# Designing a nanobody against a RimJ/RimL N-acetyltransferase

The target is a RimJ/RimL family protein N-acetyltransferase from Bacillota.

Target sequence: MDIRYRKVKKEDGYEWYTLLDSVWRVAYSEIFPKELFDARDYAREDRARGFTEEKFLGERKIAYVAECEEKIVGLMFGSLDSDYEYFKNDFADLVALYVYPEYQGMGIGTALRDIFVDWAKGKNSKQMVIGVLKDNTKARKVYESWGGKLSEYEHEFVQMNVGYPEVFYTFEI

Starting nanobody, numbered sequentially along the chain: QVQLQESGGGLVQPGGSLRLSCAASGSFSSNAVRGWYRQPPGKQREWVATIFGSGSTDYADSVKGRFAISRDNAKNTVYLQMNDLKPEDTAVYYCNAYNIIDFSWGQGTQVTVSS

Predicted complex (target, then binder):
């Protein structure tokens, strides 16, 4: 199986959101209500029309996809400028890392993480952070296996007027 | 993460008008895509209108010519002007905002069109 990793381009918008929304439905099916996933699916074409690579490929942001046989099967997005004030200015933020379920366990997530880490090191970052829903036990185990340290900071992630706890793992890099 | 707050809903007679507002706080850029959706009683949420970062707009066929979406970047607020309201426009109206990763809904505001 031959996996290629490349920077995003503006034509990727529909595949990007298809992957994102599909993995959300699978990963968070026991956390979020079905109505959330249906609403995201319905909005996909509108979001794809707004997709622009210039938001992903600036000096302070990075976006990559993993391709298998010309299909996008994994995505990564990161920023040197975390949206979380607690981590602002000191942590490179690995904002999104998603792989289709049928492609998990093949090292794709690790490869995308490594691309982010190498990029962040090149920008002189000494630490990185990954946010995760507190109840997403599967993802939390992965970040712990990577050597992540659970931060004391928690955030309330609000969807459809319901708050969900978000926790954070930090890494020295 | 963006927090969205809707206002302007209420009870109105057929043929009347309402203006909905959606104020955003948080880290979204001024060119984030913003939109309005609605959920009629007992039905699925449906798309109403979108305003893109460029300022261009798009509307569902059922509201074209009656509804207008606009934005005020200084106030980080998006509006939905609703004219010639009909009973079938009765719904909870939700605004949203999104970029490459983030996607947020507001709490919803009730619009009821009834004689």
């Amino acid at each position: 199986m031959d996996i290629r990793y490349r920077k995003v381009k503006k034509e990727d918008g529909y595949e990007w959101y298809t992957l994102l929304d599909s993995v959300w439905r699978v990963a968070y099916s026991e956390i979020f209500p079905k109505e959330l996933f249906d609403a995201r699916d319905y909005a996909r074409e509108d979001r794809a029309r707004g997709f622009t690579e210039e938001k992903f490929l600036g000096e302070r942001k990075i976006a990559y996809v993993a391709e298998c046989e010309e299909k996008i099967v994994g995505l990564m997005f990161g920023s040197l400028d975390s949206d979380y004030e607690y981590f602002k200015n000191d942590f490179a933020d690995l904002v999104a890392l998603y792989v289709y379920p049928e492609y998990q366990g093949m090292g794709i997530g690790t490869a995308l993480r490594d691309i982010f880490v190498d990029w962040a090191k090149g920008k002189n970052s000494k630490q990185m952070v990954i946010g995760v829903l507190k109840d997403n036990t599967k993802a939390r185990k992965v970040y712990e296996s990577w050597g992540g340290k659970l931060s004391e900071y928690e955030h309330e992630f609000v969807q459809m007027n319901v708050g969900y706890p978000e926790v954070f793992y930090t890494f020295e890099i | 993460q963006v927090q969205l707050q809707e206002s302007g809903g209420g009870l109105v007679q057929p043929g009347g008008s309402l203006r909905l507002s959606c104020a955003a706080s948080g880290s979204f850029s001024s060119n984030a895509v913003r939109g309005w959706y609605r959920q009629p009683p007992g039905k699925q949420r449906e798309w109403v209108a979108t305003i893109f970062g460029s300022g261009s707009t798009d509307y569902a066929d059922s509201v074209k010519g009656r509804f207008a979406i606009s934005r005020d970047n200084a106030k980080n607020t998006v509006y939905l002007q609703m004219n010639d309201l009909k009973p079938e426009d009765t719904a909870v109206y939700y605004c949203n905002a999104y970029n490459i990763i983030d996607f947020s809904w507001g709490q919803g505001t009730q619009v009821t069109v009834s004689s």

All structures and binding outcomes here are computed predictions, with no measurements behind them.

## CDR1 and the hydrophobic residues of CDR3

Q: What happens when the starting nanobody takes S27P in CDR1 and I100V in CDR3?

A: It becomes a poorer predicted binder, so the start remains the working design. Originally, S27 rests against target D83, while I100 contacts target W16, F51, F56 and F77 and makes backbone hydrogen bonds to W16 and Y17. The mutant cannot be placed reliably on the target. Valine may underfill the aromatic pocket, or proline may distort CDR1.

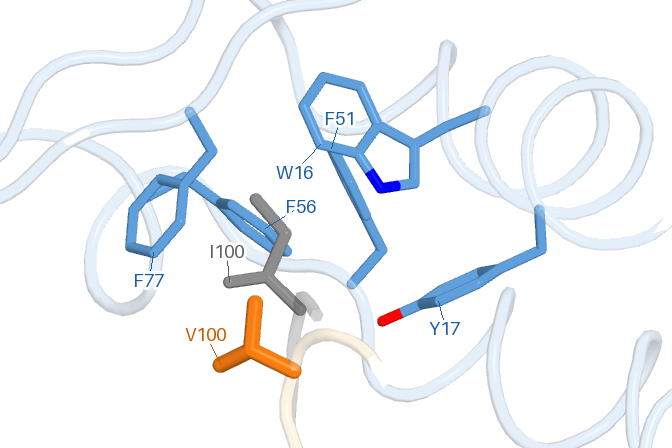
I100V beside target W16, Y17, F51, F56 and F77, with the old side chain gray, the new one orange and target residues blue. Each close-up shows one of several predicted models, with close polar atoms joined by dashes; some don't hold up in repeat predictions, and the text doesn't count them.

Q: How does the design respond to V33D in CDR1 with I101V in CDR3?

A: The pair is predicted to strengthen binding and is kept. V33 only grazes target G50, whereas D33 forms a salt bridge with target K55. Binder residue 101 trades target A96 for L20 and adds a backbone hydrogen bond to R40, though contacts with target Y42 and W16 disappear elsewhere. The new charge pair is a plausible contributor, but the mutations are not tested separately.

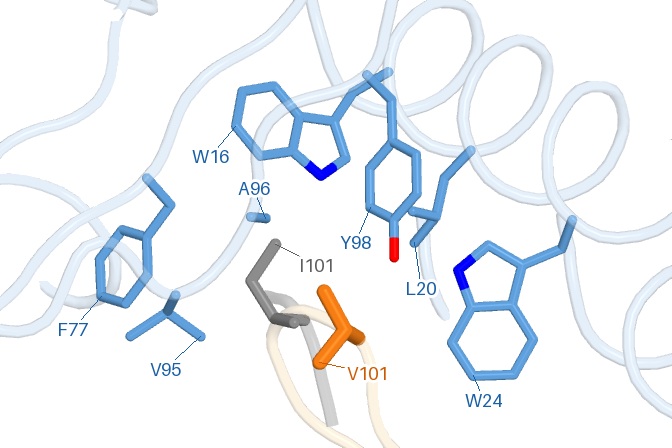
I101V among target residues including L20, F77, V95 and A96.

Q: What does F103L in CDR3 do on its own?

A: It gives a predicted gain and joins the working design. Phenylalanine lies against A39, R40 and A43 on a target helix, while leucine covers R40, A43 and R47. Binder R45 also picks up target Y42. The smaller side chain probably fits better between the alanine and the hydrocarbon stems of the arginines.

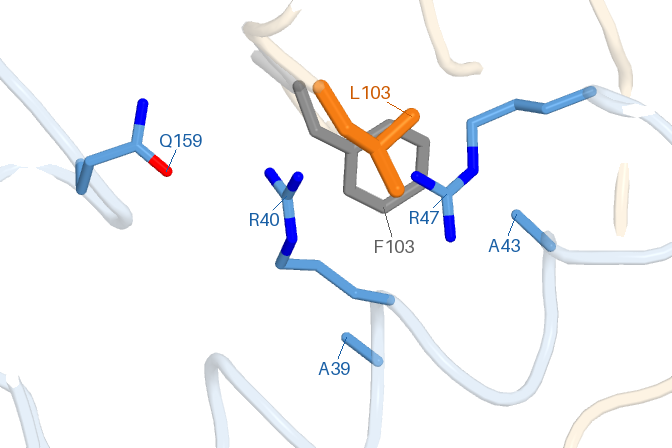
F103L beside target A39, R40, A43, R47 and Q159.

Q: And L103K, at the same position?

A: The predicted loss is large, and leucine stays. Its contacts with target R40, A43 and R47 have no counterpart to inspect, because the lysine variant yields no trustworthy complex. A likely explanation is that lysine brings a positive charge between two arginines while sacrificing hydrophobic packing.

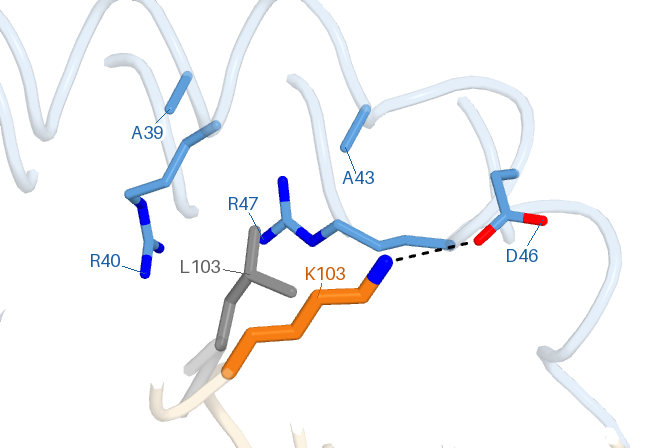
L103K near target R40, A43, D46 and R47.

## Charged residues around the pocket

Q: What follows from placing two aromatic residues in CDR1, through N31W and D33Y?

A: Predicted binding is about the same, and neither is adopted. N31 brushes target K55, while W31 finds no lasting partner. Y33 gives up the salt bridge but lies against target G50, K55 and F56, hydrogen bonding to T52 and the G50 backbone. CDR3 also gains backbone hydrogen bonds to target W16 and Y17 and loses packing against K55 and L20. These exchanges may roughly cancel.

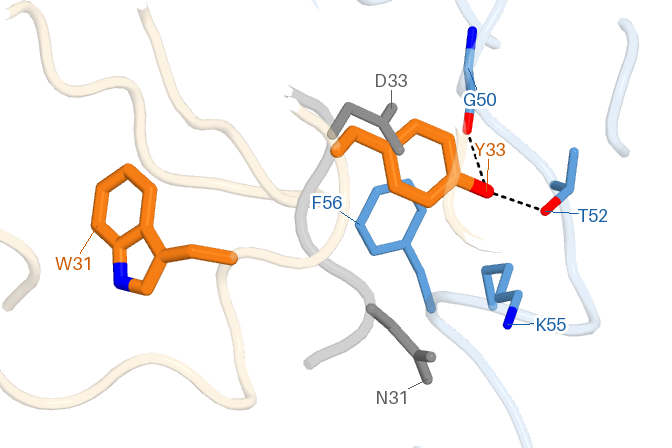
D33Y and N31W with target G50, T52, K55 and F56.

Q: D102I replaces a charge in CDR3 with a hydrophobic side chain. What is the effect?

A: The modelled interaction is essentially unchanged, so D102 remains. Aspartate only skims target R40 and F157. Isoleucine settles against F157, and binder L103 gains a backbone hydrogen bond to target Q159. Added contacts evidently need not improve the prediction.

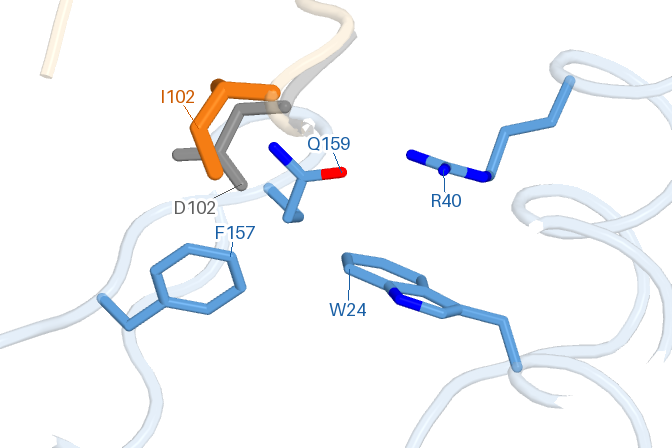
D102I near target W24, R40, F157 and Q159.

Q: How do D58N in CDR2 and Y98R in CDR3 fare together?

A: They are predicted to weaken binding greatly and are discarded. N58 loses the salt bridge that D58 makes with target R49. R98 keeps tyrosine's contact with target R47 and forms a salt bridge to D46, while binder Q44 gains a hydrogen bond to target Y42. Despite these new bonds, both mutations make the binder more positive opposite an arginine-rich stretch, which may explain the result.

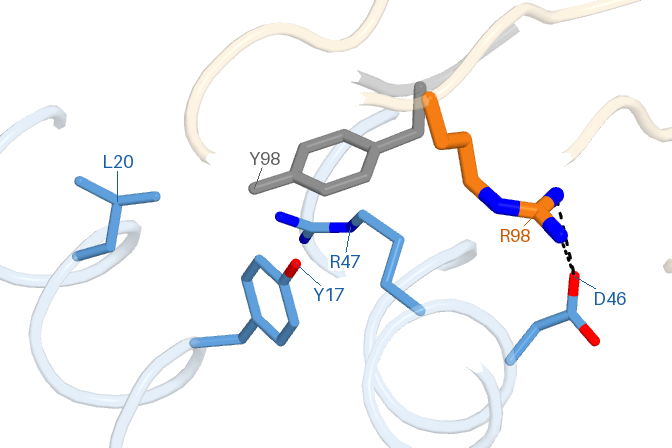
Y98R with target Y17, L20, D46 and R47.

## The aromatic pocket and neighbouring loops

Q: What comes of F52D in CDR2 combined with I100L in CDR3?

A: This is a better predicted binder and becomes the working design. F52 leans on target R49 and G50, whereas D52 has no persistent contact. L100 retains target K55, F56 and F77, adding F51 and a backbone hydrogen bond to W16. Binder N99 gains a backbone hydrogen bond to target Y17, while binder V101 leaves target L20. Leucine's branching may suit the pocket, although the added negative charge could also contribute.

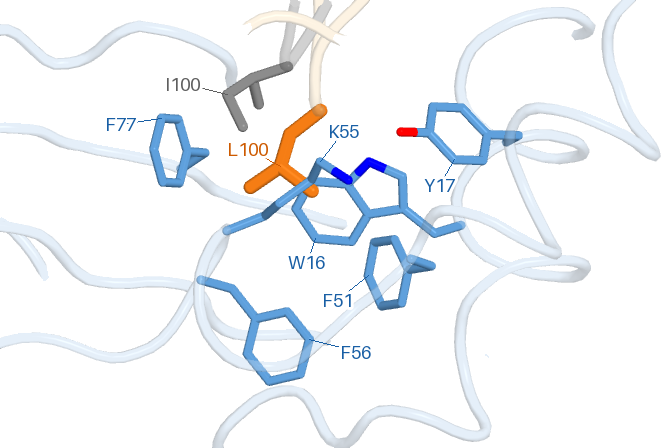
I100L among target W16, Y17, F51, K55, F56 and F77.

Q: Suppose F28I, A32T and R34F in CDR1 accompany N99D in CDR3. What results?

A: The predicted effect is positive, and all four are carried forward. None of these CDR1 positions holds a stable target contact before or after, and residue 99 keeps its backbone hydrogen bond to target Y17. Binder N31 now rests on target K55, but the contacts explain little. Loop shape or a more negative overall charge might be responsible.

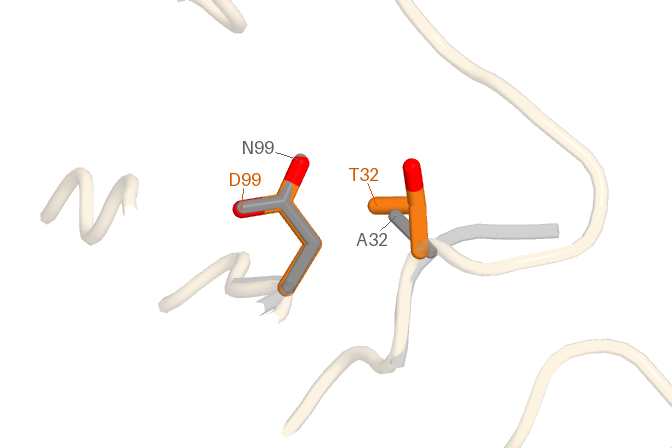
N99D and A32T, with no target residue near enough to be drawn.

Q: What if Y98F and L100F put two phenylalanines into CDR3?

A: The modelled interaction gets weaker, and the working design stands. F98 still touches target D46 and R47 but, lacking the hydroxyl, loses the hydrogen bonds to D46. F100 exchanges target W16 and F51 for K61, and its backbone bond moves to Y17, which binder D99 releases. Binder Y37 gains a hydrogen bond to target D46. Either the missing hydroxyl or the altered pocket fit could account for the loss.

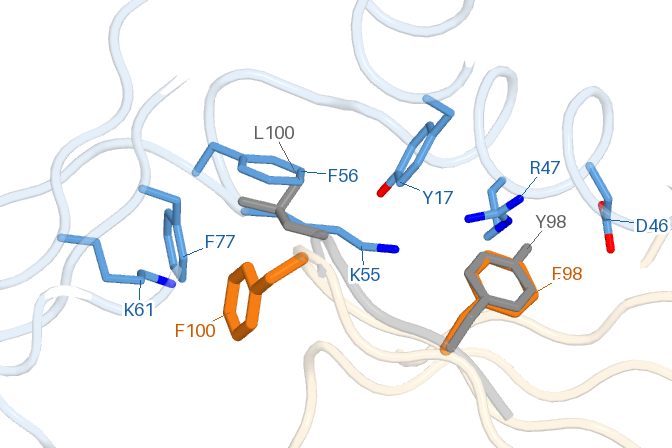
L100F and Y98F with target Y17, D46, R47, F56, K61 and F77.

Q: How does D33E in CDR1 perform alongside D99N, V101F and S104G in CDR3?

A: The result is a far poorer predicted binder, and none is kept. E33 preserves the salt bridge to target K55, and position 104 has no steady partner either way. F101 adds target W16, L20 and F56 to valine's F77, V95 and A96. However, binder residues 99 and 100 lose their backbone hydrogen bonds, and L100 leaves target F51. The ring may displace its neighbours, but this trial cannot single it out.

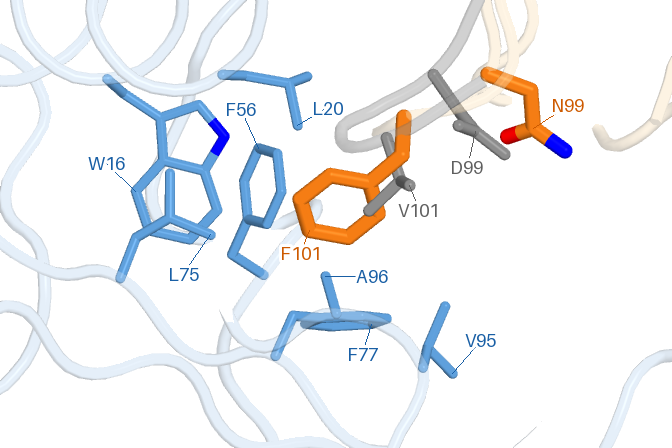
V101F and D99N with target W16, L20, F56, F77, V95 and A96.

Q: What is the outcome of S27R in CDR1 with V101W in CDR3?

A: A large predicted loss rules the pair out. R27, like serine, touches target D83 without forming a salt bridge. W101 keeps target F77 and V95 and gains a backbone hydrogen bond to R40, but loses A96. Binder Y98, D99 and L100 lose hydrogen bonds to target D46, Y17 and W16, respectively. As with phenylalanine, bulk at 101 may unseat the loop.

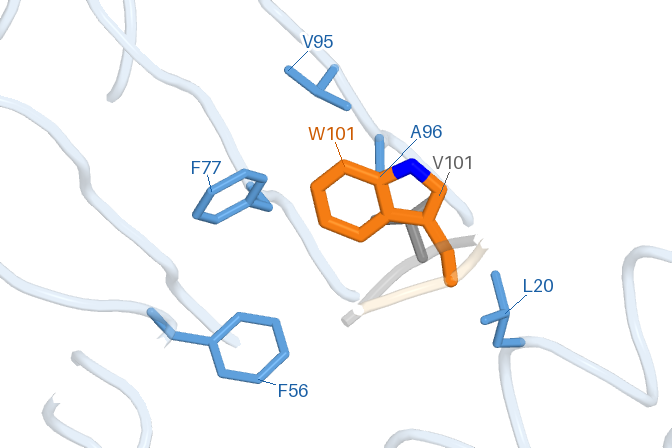
V101W among target L20, F56, F77, V95 and A96.

Q: Where does D33W in CDR1 lead when paired with L100I in CDR3?

A: The modelled interaction becomes much weaker, so both are dropped. W33 rests on target G50 in place of the salt bridge to K55. I100 loses target W16 and F51, and its backbone hydrogen bond shifts to Y17. Binder V101 also slips away from target V95. The lost charge pair and the reduced pocket contact may both matter.

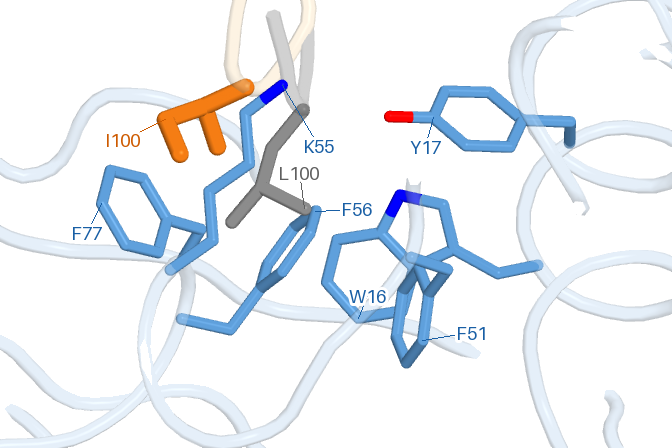
L100I beside target W16, Y17, F51, F56 and F77.

Q: What happens when L100I comes with S104E, also in CDR3?

A: The predicted effect is negative, and the working design is unchanged. Unlike serine, E104 engages the target, hydrogen bonding to Q159 and the M160 backbone. Yet I100 again loses target W16 and F51, while binder V101 moves from target V95 and A96 toward W24 and R40. The recurring pattern suggests that leucine fits position 100 better, though no trial isolates it.

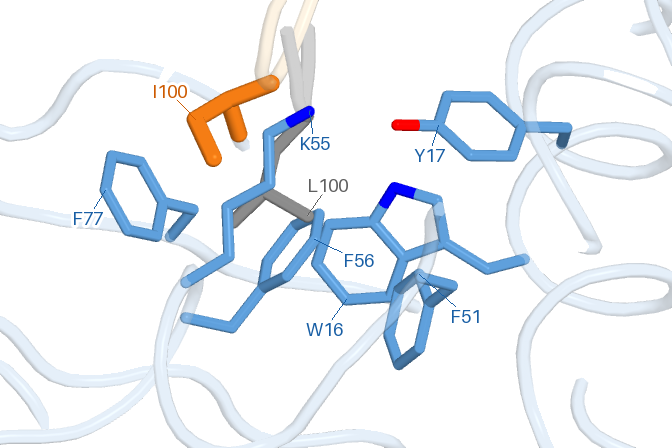
L100I with target W16, Y17, F51, K55, F56 and F77.

## The acidic side chains of CDR1 and CDR3

Q: D33E and D102E each lengthen a side chain while keeping its charge. What do they do?

A: Together they are predicted to weaken binding sharply, and both aspartates stay. E33 maintains the salt bridge with target K55 and adds packing against it. E102 no longer sits close to the like charge of target D83 and just brushes F157. These seemingly harmless changes in contact do not explain the outcome.

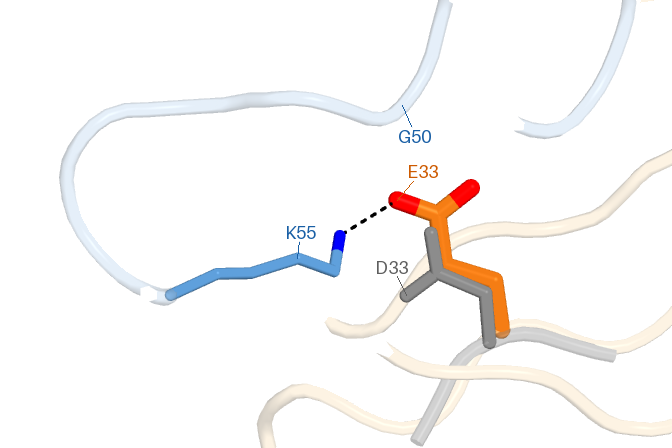
D33E beside target G50 and K55.

Q: What does D33E do alone?

A: It produces a large predicted loss and is not retained. The salt bridge to target K55 again survives with added packing, while binder V101 loses target V95. The contacts offer little explanation, though the extra methylene may strain the local fit. This mutation could account for much of the loss in both earlier trials containing it, so their other mutations cannot be judged firmly.

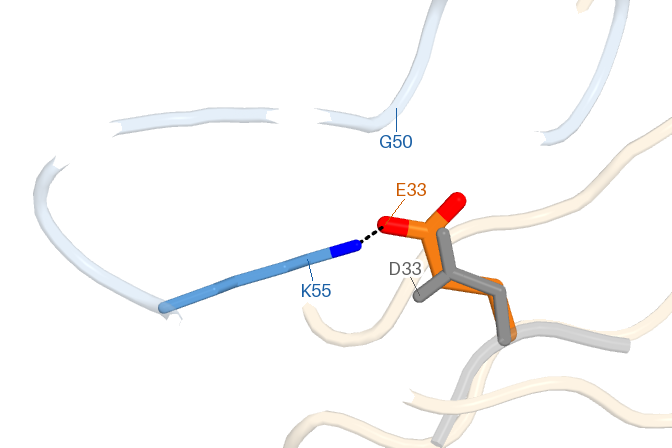
D33E as a single mutation, with target G50 and K55.

## The whole interface

The best design carries F28I, A32T, V33D, R34F, F52D, N99D, I100L, I101V and F103L. It is a far better predicted binder than the start, and its interface is modelled with confidence.

Final sequence: QVQLQESGGGLVQPGGSLRLSCAASGSISSNTDFGWYRQPPGKQREWVATIDGSGSTDYADSVKGRFAISRDNAKNTVYLQMNDLKPEDTAVYYCNAYDLVDLSWGQGTQVTVSS

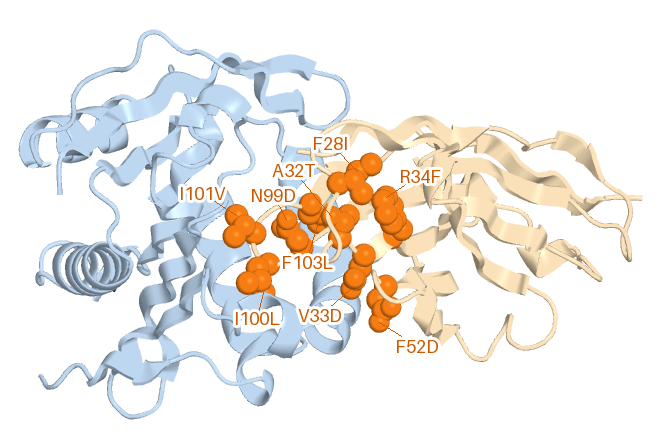
The final complex, with the target pale blue, the binder pale orange and side chains that differ from the start as orange spheres.

The predictions favor a CDR3 with moderately sized hydrophobic side chains: leucine at 100 among target W16, F51, F56 and F77, valine at 101 against target F77, V95 and A96, and leucine at 103 along target R40, A43 and R47. Of these, only L103 is supported by single mutations.

Around that core, the favored designs pair binder D33 with target K55 and use binder Y98 to hydrogen bond to target D46. Tyrosine at 33 is tolerated alongside N31W, as is isoleucine at 102.

The clearest things to avoid are lysine at 103 and glutamate at 33. Combined mutations also argue, less firmly, against aromatic bulk at 100 or 101, beta-branched residues at 100, and a more positive surface facing target R47 and R49.